Acyl carrier protein from Cerasicoccus poses a problem of mixed chemistry. The site considered here combines greasy helical side chains, including methionines, valines and an isoleucine, with a scattering of aspartates and glutamates. A binder has to cover the hydrocarbon without stranding those acids away from water or a polar partner.

The target sequence was: MQDKLRDLVIAQLKIDPSQYSDDLGAGDIPEWDSLAHMNLIMTIEREFRITFDVADAVDLETVGDFQDALKRYSAR

The starting binder was this nanobody: QVQLVESGGGSVQAGGSLRLSCAASGSISDILAMGWYRQAPGKQRELVAAILGPDYPLYADFVKGRFTISRDNAKNTVYLQMNSLKPEDTAVYYCKAKIIPPGRPRSLPPYWGQGTQVTVSS

Backbone model:
């Protein structure tokens, strides 16, 4: 689950793996702008076969936020 | 800084329609999300609808099908078209935005509007 998220984020944002950390979030780097953020959320929903509740989706900012949300949706 | 200005609230009879607007201005590099929350007297503020990025709309279950959120990206303005209004929709409606300011912040502070009253009479 966590390795799949990491690979998706690195590939989707087209960043170097060394930039990836739990604290990395939207707006921290130019590659993660609002369009990229929208597309990343949609890609995660498709690849993990989930749909974020709207309240969760609007609060996702960092890799850590995505990790925490995916753990909740996996426990379902 | 950033200012959010709501407009379009008012009074309407049940079954009627209103269109809310929220314009964001100030030091804005990008807008991560914009949306609407509402709070009725004695209740907690609840999410109504939001747009993620430039055009991914999301809705709370209770308003799906009656309300439509849209965004004019050139004007940094979000709209909430509210149709088939019910007395239960009476609340103060607040605009919220997550803004990416110029300069590379570590944290994205949320901004809130002052609120606009919507009153639906039976």

Numbering runs sequentially along each chain, with no antibody scheme, and CDR1 to CDR3 are the nanobody's binding loops. All structures and outcomes here came from a prediction model, so real binding may differ. Each round made substitutions in the working design, meaning the best binder up to that point.

## Round 1: L32→P and K98→A

Placed together in the starting binder, L32→P and K98→A seemed highly unfavorable to predicted binding. L32 in CDR1 had rested against the target's A26 and H37. K98 in CDR3 had formed salt bridges with the target's D59 and E61 and a hydrogen bond to its V58 backbone. Alanine can do neither, and proline restricts a loop's shape, so either could have done the damage. The model could not place this variant reliably, and it was dropped.

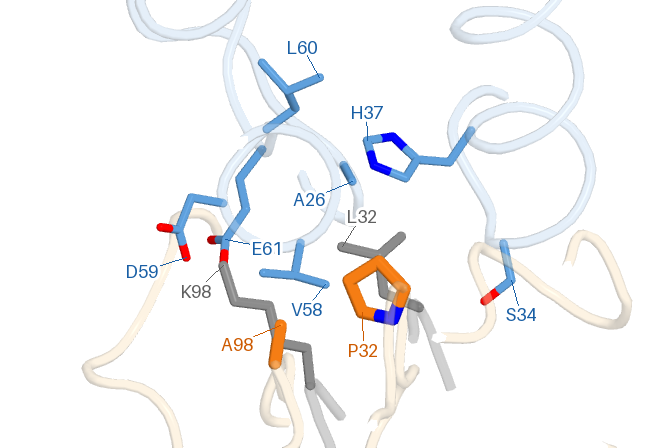
L32→P and K98→A near the target's A26, H37, V58, D59 and E61, with old side chains in gray, new ones in orange and target residues in blue. Here and below, any dashes link polar atoms that lie close in one sampled model; a bond that most other predictions lack is treated as absent in the text.

## Round 2: L52→I and P54→E

Introduced into CDR2, L52→I and P54→E left the predicted affinity about the same. Isoleucine kept leucine's contacts with the target's A57 and V58 but lost I41. Proline had covered the target's L35 and M38, whereas glutamate only grazed M38. The binder's Y56 gained packing against the target's E45, perhaps in compensation. The working design stayed as it was.

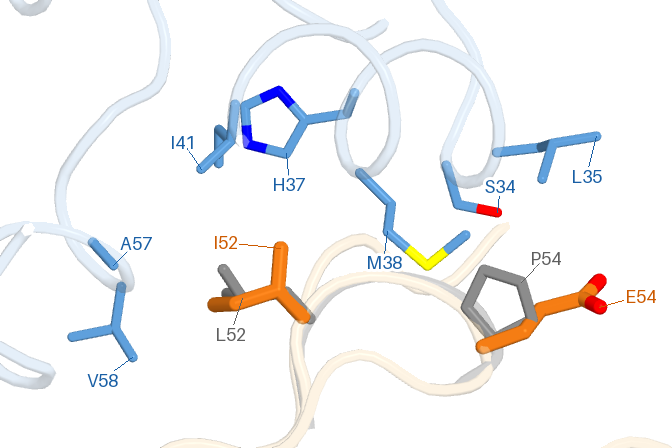
L52→I and P54→E with the target's L35, M38, I41, A57 and V58.

## Round 3: I31→R and R106→Q

With I31→R and R106→Q, the binder was predicted to underperform the working design. CDR1 position 31 only brushed the target's S34 with either side chain. In CDR3, neutral glutamine gave up arginine's salt bridge to the target's D28, a plausible cost, though not an isolated one. A new bridge from the binder's K96 to the target's D59 did not rescue the pair, which was discarded.

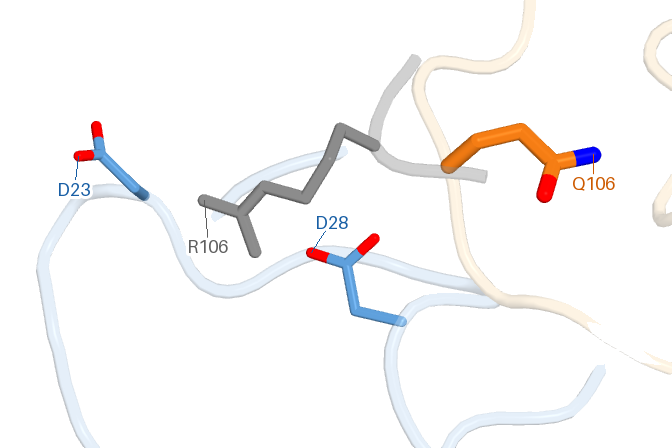
R106→Q near the target's D23 and D28.

## Round 4: I31→L

I31→L appeared inconsequential for predicted binding. Leucine skimmed the target's S34 just as isoleucine had, and swapping similar side chains at the edge of an interface often changes little. The binder's Y56 and I100 picked up packing on the target's E45 and D33, respectively, without evident benefit. I31 remained.

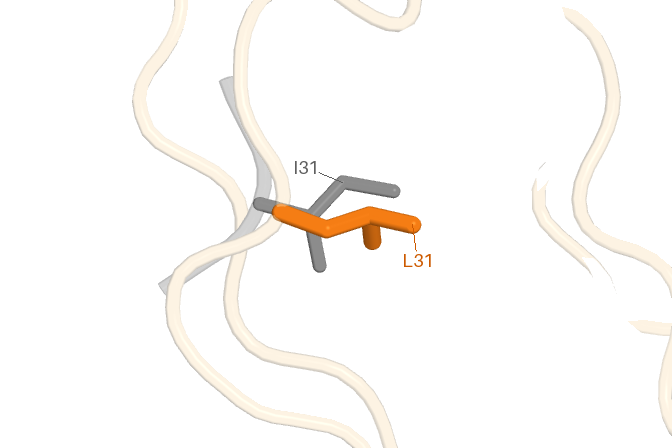
I31→L, with no target residue close enough to be drawn.

## Round 5: L32→N and K98→H

Per the model, binding moved downward after L32→N and K98→H. Polar asparagine still touched the target's H37 but no longer A26. Histidine made hydrogen bonds to the target's V58 backbone, D59 and E61, yet, being mostly uncharged, did not reproduce lysine's salt bridges. The binder's Y56 also lost its hydrogen bond to the target's E45. The blame could not be divided, and neither substitution was kept.

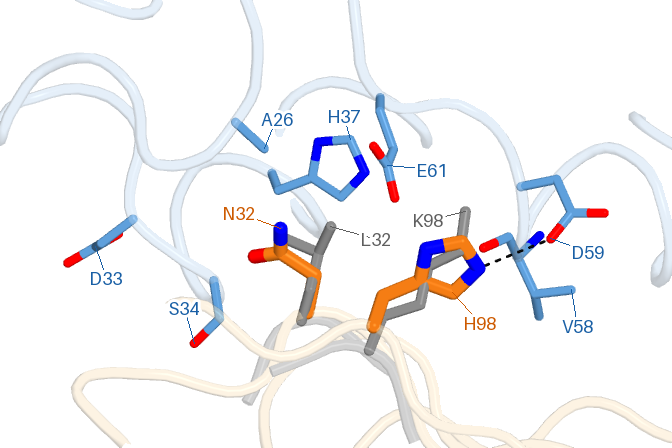
L32→N and K98→H among the target's A26, H37, V58, D59 and E61.

## Round 6: D30→K and I100→S

The model suggested that D30→K with I100→S was severely unfavorable to binding. D30 in CDR1 sat near the target's D33, so reversing its charge might look attractive. But it also hydrogen bonded to both the side chain and backbone of the target's S34, accepting bonds in a way lysine cannot. Serine, meanwhile, removed the CDR3 bulk that had lain on the target's G27. No trustworthy binding pose emerged, and the pair was rejected.

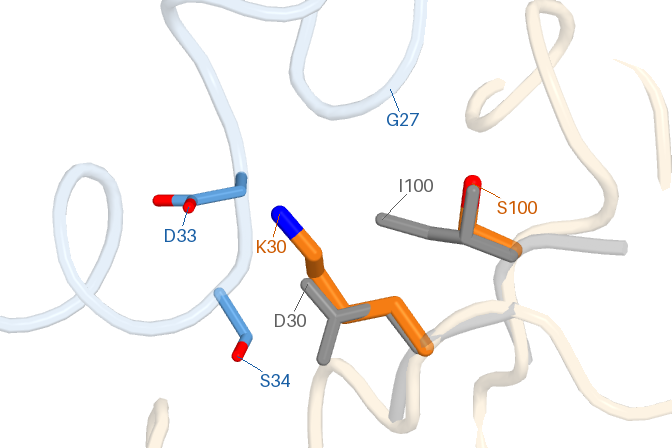
D30→K and I100→S laid onto the earlier design's pose, beside the target's G27, D33 and S34.

## Round 7: G53→K and P105→N

Together, G53→K and P105→N gave a badly compromised predicted affinity. G53 in CDR2 had lightly touched the target's S34 and M38, and P105 in CDR3 its G27 and D28. Glycine and proline both influence loop shape, and a long lysine may also have lacked room. With no dependable pose to inspect, the cause stayed uncertain, and both original residues remained.

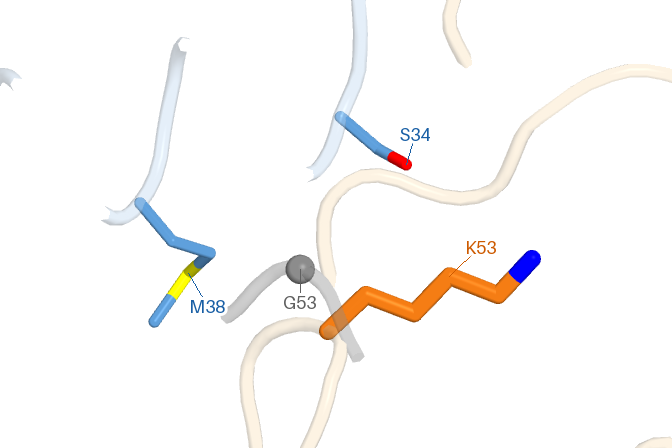
G53→K beside the target's S34 and M38.

## Round 8: K98→H and R106→H

A binder carrying K98→H and R106→H performed much like the working design in the prediction. H98 hydrogen bonded to the target's V58 backbone and E61, while the binder's K96 took over the salt bridge to D59. H106 traded a salt bridge with the target's D28 for a hydrogen bond, and nestled against D28 and T62. These replacements apparently covered for the lost charges, but offered no advantage and were not adopted.

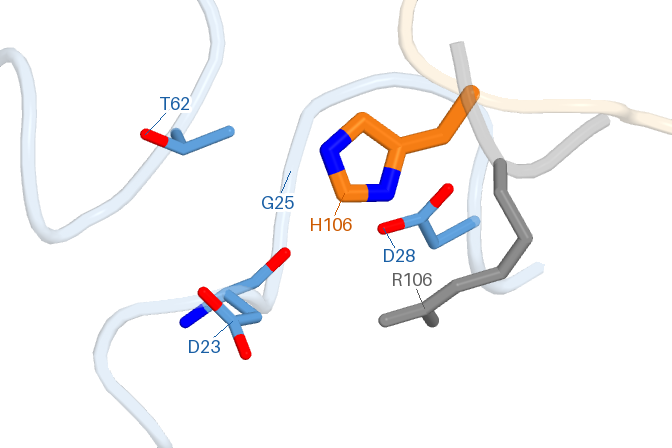
R106→H near the target's D23, G25, D28 and T62.

## Round 9: S29→Y and A33→I

S29→Y with A33→I, both in CDR1, appeared beneficial to predicted binding. Position 29 made no lasting target contact before or after. Isoleucine, however, reached the target's V58, which alanine had not, and the binder's framework residue L47 closed onto that valine too. Better burial of this hydrophobic spot is the likeliest explanation, although the two substitutions were not tested separately. Both entered the working design.

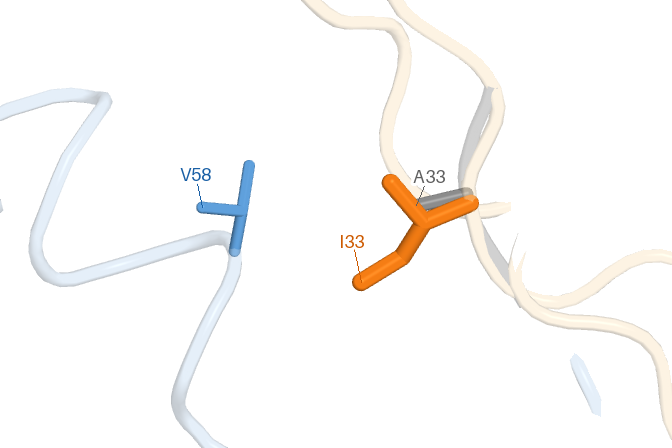
A33→I beside the target's V58.

## Round 10: I31→F and K98→H

Modelled binding fell after I31→F and K98→H. Phenylalanine barely reached the target's S34, like the isoleucine before it. This time H98 held no steady contact, forfeiting lysine's bonds to the target's V58, D59 and E61, and the binder's L52 slipped off the target's A57 and V58. Histidine looked an unreliable stand-in for lysine, though F31 may have contributed. The pair was set aside.

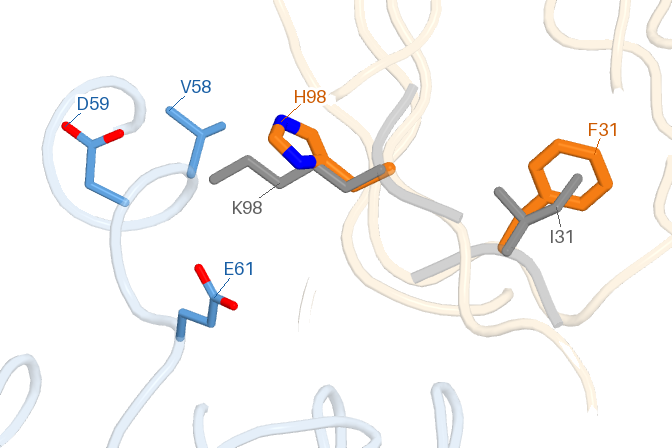
I31→F and K98→H, with the target's V58, D59 and E61.

## Round 11: L32→S and L108→M

In the working design, L32→S and L108→M seemed unfavorable to predicted binding. L32 had packed against the target's A26, S34 and H37, while the small serine just grazed S34. In CDR3, methionine lost leucine's faint contacts with the target's A26 and E61. The binder's I100 gained contacts nearby, but its L52 lost packing and its K98 lost the bridge to the target's D59. Leucine 32 had probably been useful filler, and both leucines stayed.

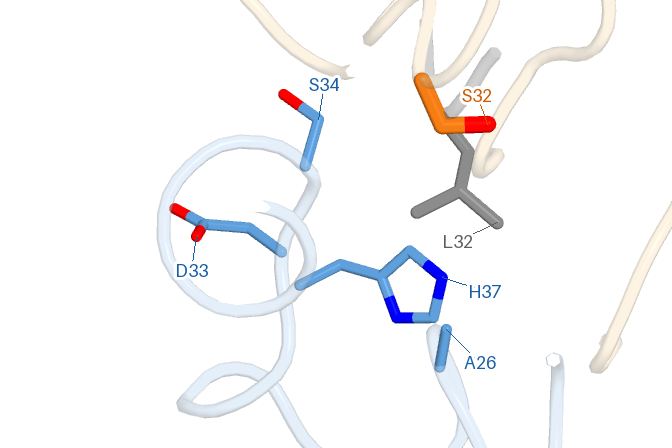
L32→S near the target's A26, D33, S34 and H37.

## Round 12: L52→I and P54→E

Introduced again, now alongside Y29 and I33, L52→I and P54→E roughly conserved the predicted affinity. Isoleucine touched the target's M38, I41 and A57, exchanging V58 for M38. Glutamate once more gave up proline's packing on the target's L35 and M38, while the binder's Y56 gained the target's I41. The working design was unchanged.

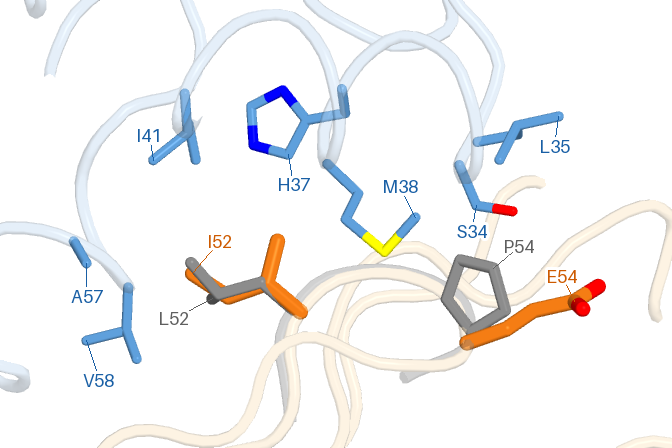
L52→I and P54→E with the target's L35, H37, M38, I41, A57 and V58.

## Round 13: L52→I

With L52→I alone, the binder was predicted to outperform the working design. Isoleucine kept the target's A57, gained M38 and released I41 and V58, while the binder's Y56 settled against I41. Branching closer to the backbone may have let these hydrophobic groups fit together better. The comparison with round 12 also implied that P54→E had cancelled the benefit, plausibly by putting a charge beside a greasy patch. I52 was carried forward.

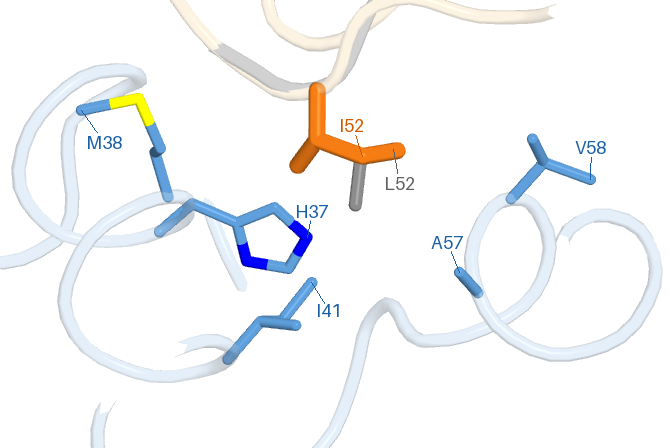
L52→I among the target's H37, M38, I41, A57 and V58.

## Round 14: P101→L and R104→P

P101→L with R104→P, both in CDR3, appeared to benefit binding in the model. Neither new residue held a steady contact with the target, and R104's packing on the target's P30 disappeared, so the contacts did not explain the gain. Moving a proline along the loop might have favored a useful conformation. Both substitutions joined the working design.

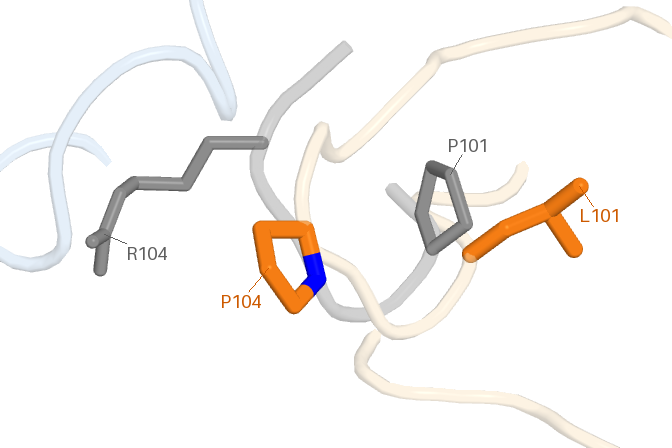
P101→L and R104→P, with the old binder laid onto the new pose and no target residue close enough to be drawn.

## Round 15: G53→N

According to the model, binding dropped steeply after G53→N. Asparagine brushed the target's S34, L35 and M38, adding little to glycine's light touch. Meanwhile the binder's L47, I52 and Y56 lost packing on the target's A55, A57 and E45, respectively. Along with round 7, this suggested that the position had little room for a side chain, or needed glycine's backbone freedom. G53 was retained.

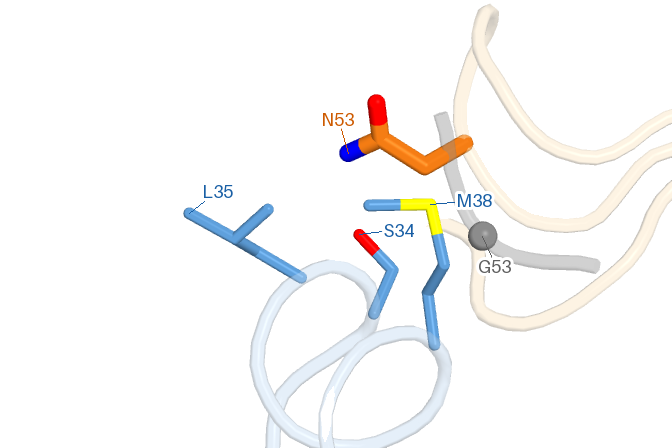
G53→N beside the target's S34, L35 and M38.

## Round 16: I52→M and D55→T

Placed in CDR2, I52→M and D55→T looked unfavorable to predicted binding. The longer methionine left the target's A57 for H37 and I41, while threonine, like aspartate, only skimmed the target's M38. The binder's Y56 lost its packing on the target's I41 and M42. Methionine may have competed with the tyrosine for space, though T55 could not be ruled out. Neither was kept.

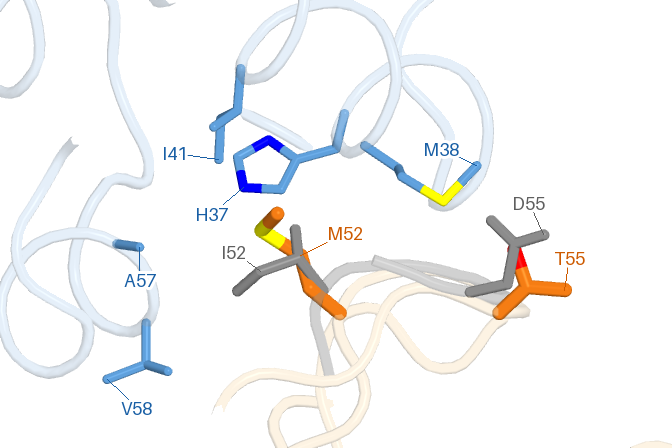
I52→M and D55→T with the target's H37, M38, I41, A57 and V58.

## Round 17: I52→K

On its own, I52→K sharply compromised the predicted affinity. Isoleucine had packed against the target's A57, whereas lysine made only glancing contact with M38, I41 and A57. The binder's L32 and P54 also lost the target's H37 and L35, respectively. Although the target is acidic, these immediate neighbors are nonpolar, so the charge probably had nothing to pair with. I52 stayed.

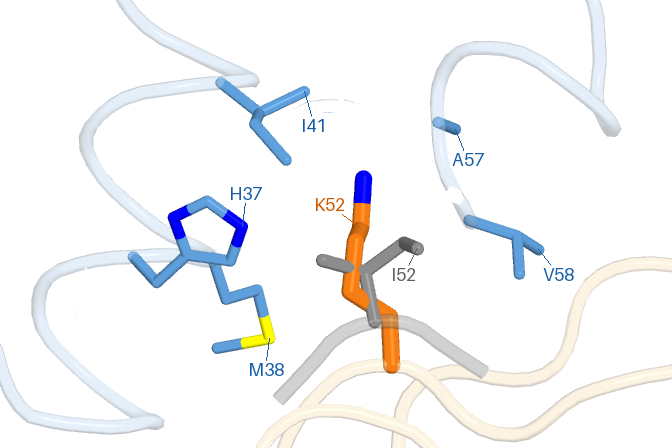
I52→K among the target's H37, M38, I41, A57 and V58.

## Round 18: Y56→S

The binder with Y56→S was predicted to fall far below the working design. This CDR2 tyrosine had spread across the target's M38, I41, M42 and E45 and hydrogen bonded to E45. Serine retained only the M38 contact. It also has a hydroxyl, but presumably lacked both the reach to deliver it and the ring to cover the helix. The substitution was rejected.

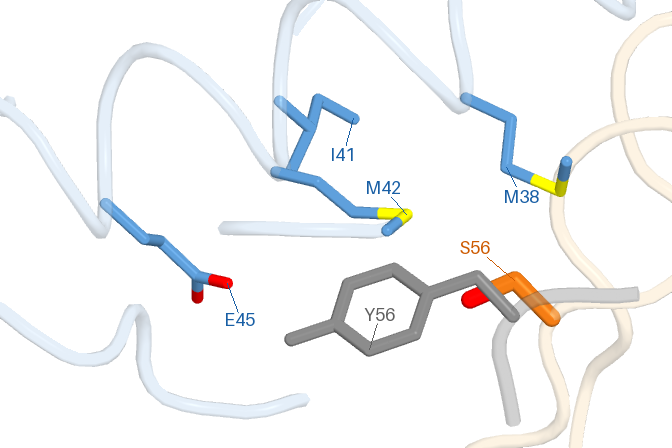
Y56→S beside the target's M38, I41, M42 and E45.

## What the target wants

The best design came from round 14 and carried S29→Y, A33→I, L52→I, P101→L and R104→P. It was predicted to bind far better than the starting nanobody, with a confidently modelled interface.

Its sequence was: QVQLVESGGGSVQAGGSLRLSCAASGSIYDILIMGWYRQAPGKQRELVAAIIGPDYPLYADFVKGRFTISRDNAKNTVYLQMNSLKPEDTAVYYCKAKIILPGPPRSLPPYWGQGTQVTVSS

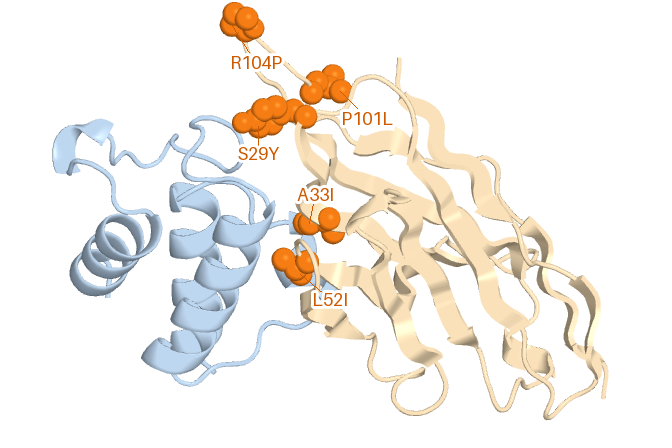
The final complex, with the target in pale blue, the binder in pale orange and side chains that differ from the start as orange spheres.

The predictions favor a close hydrophobic fit over the target's helices. In the binder's CDR2, that means isoleucine at 52, glycine at 53, proline at 54 and a large ring with a polar tip at 56, where tyrosine both covers the methionines and reaches the target's E45. The binder's L32 covers the target's A26 and H37, while its I33, L47 and L58 cover the stretch from the target's V54 to V58.

Around that core, the predictions favor keeping the binder's D30 for hydrogen bonds to the target's S34, and its K98 for the target's D59, E61 and V58 backbone, although these positions were only changed in pairs. Y29, L101 and P104 belonged to favored pairs without holding the target directly.

The model argues against charges at binder positions 52 and 54, added bulk at 53 and a small residue at 56, and less directly against small or polar residues at 32. On this acidic target, it favors positive charge where a carboxylate is within reach, and well-fitted hydrocarbon over the greasy patches.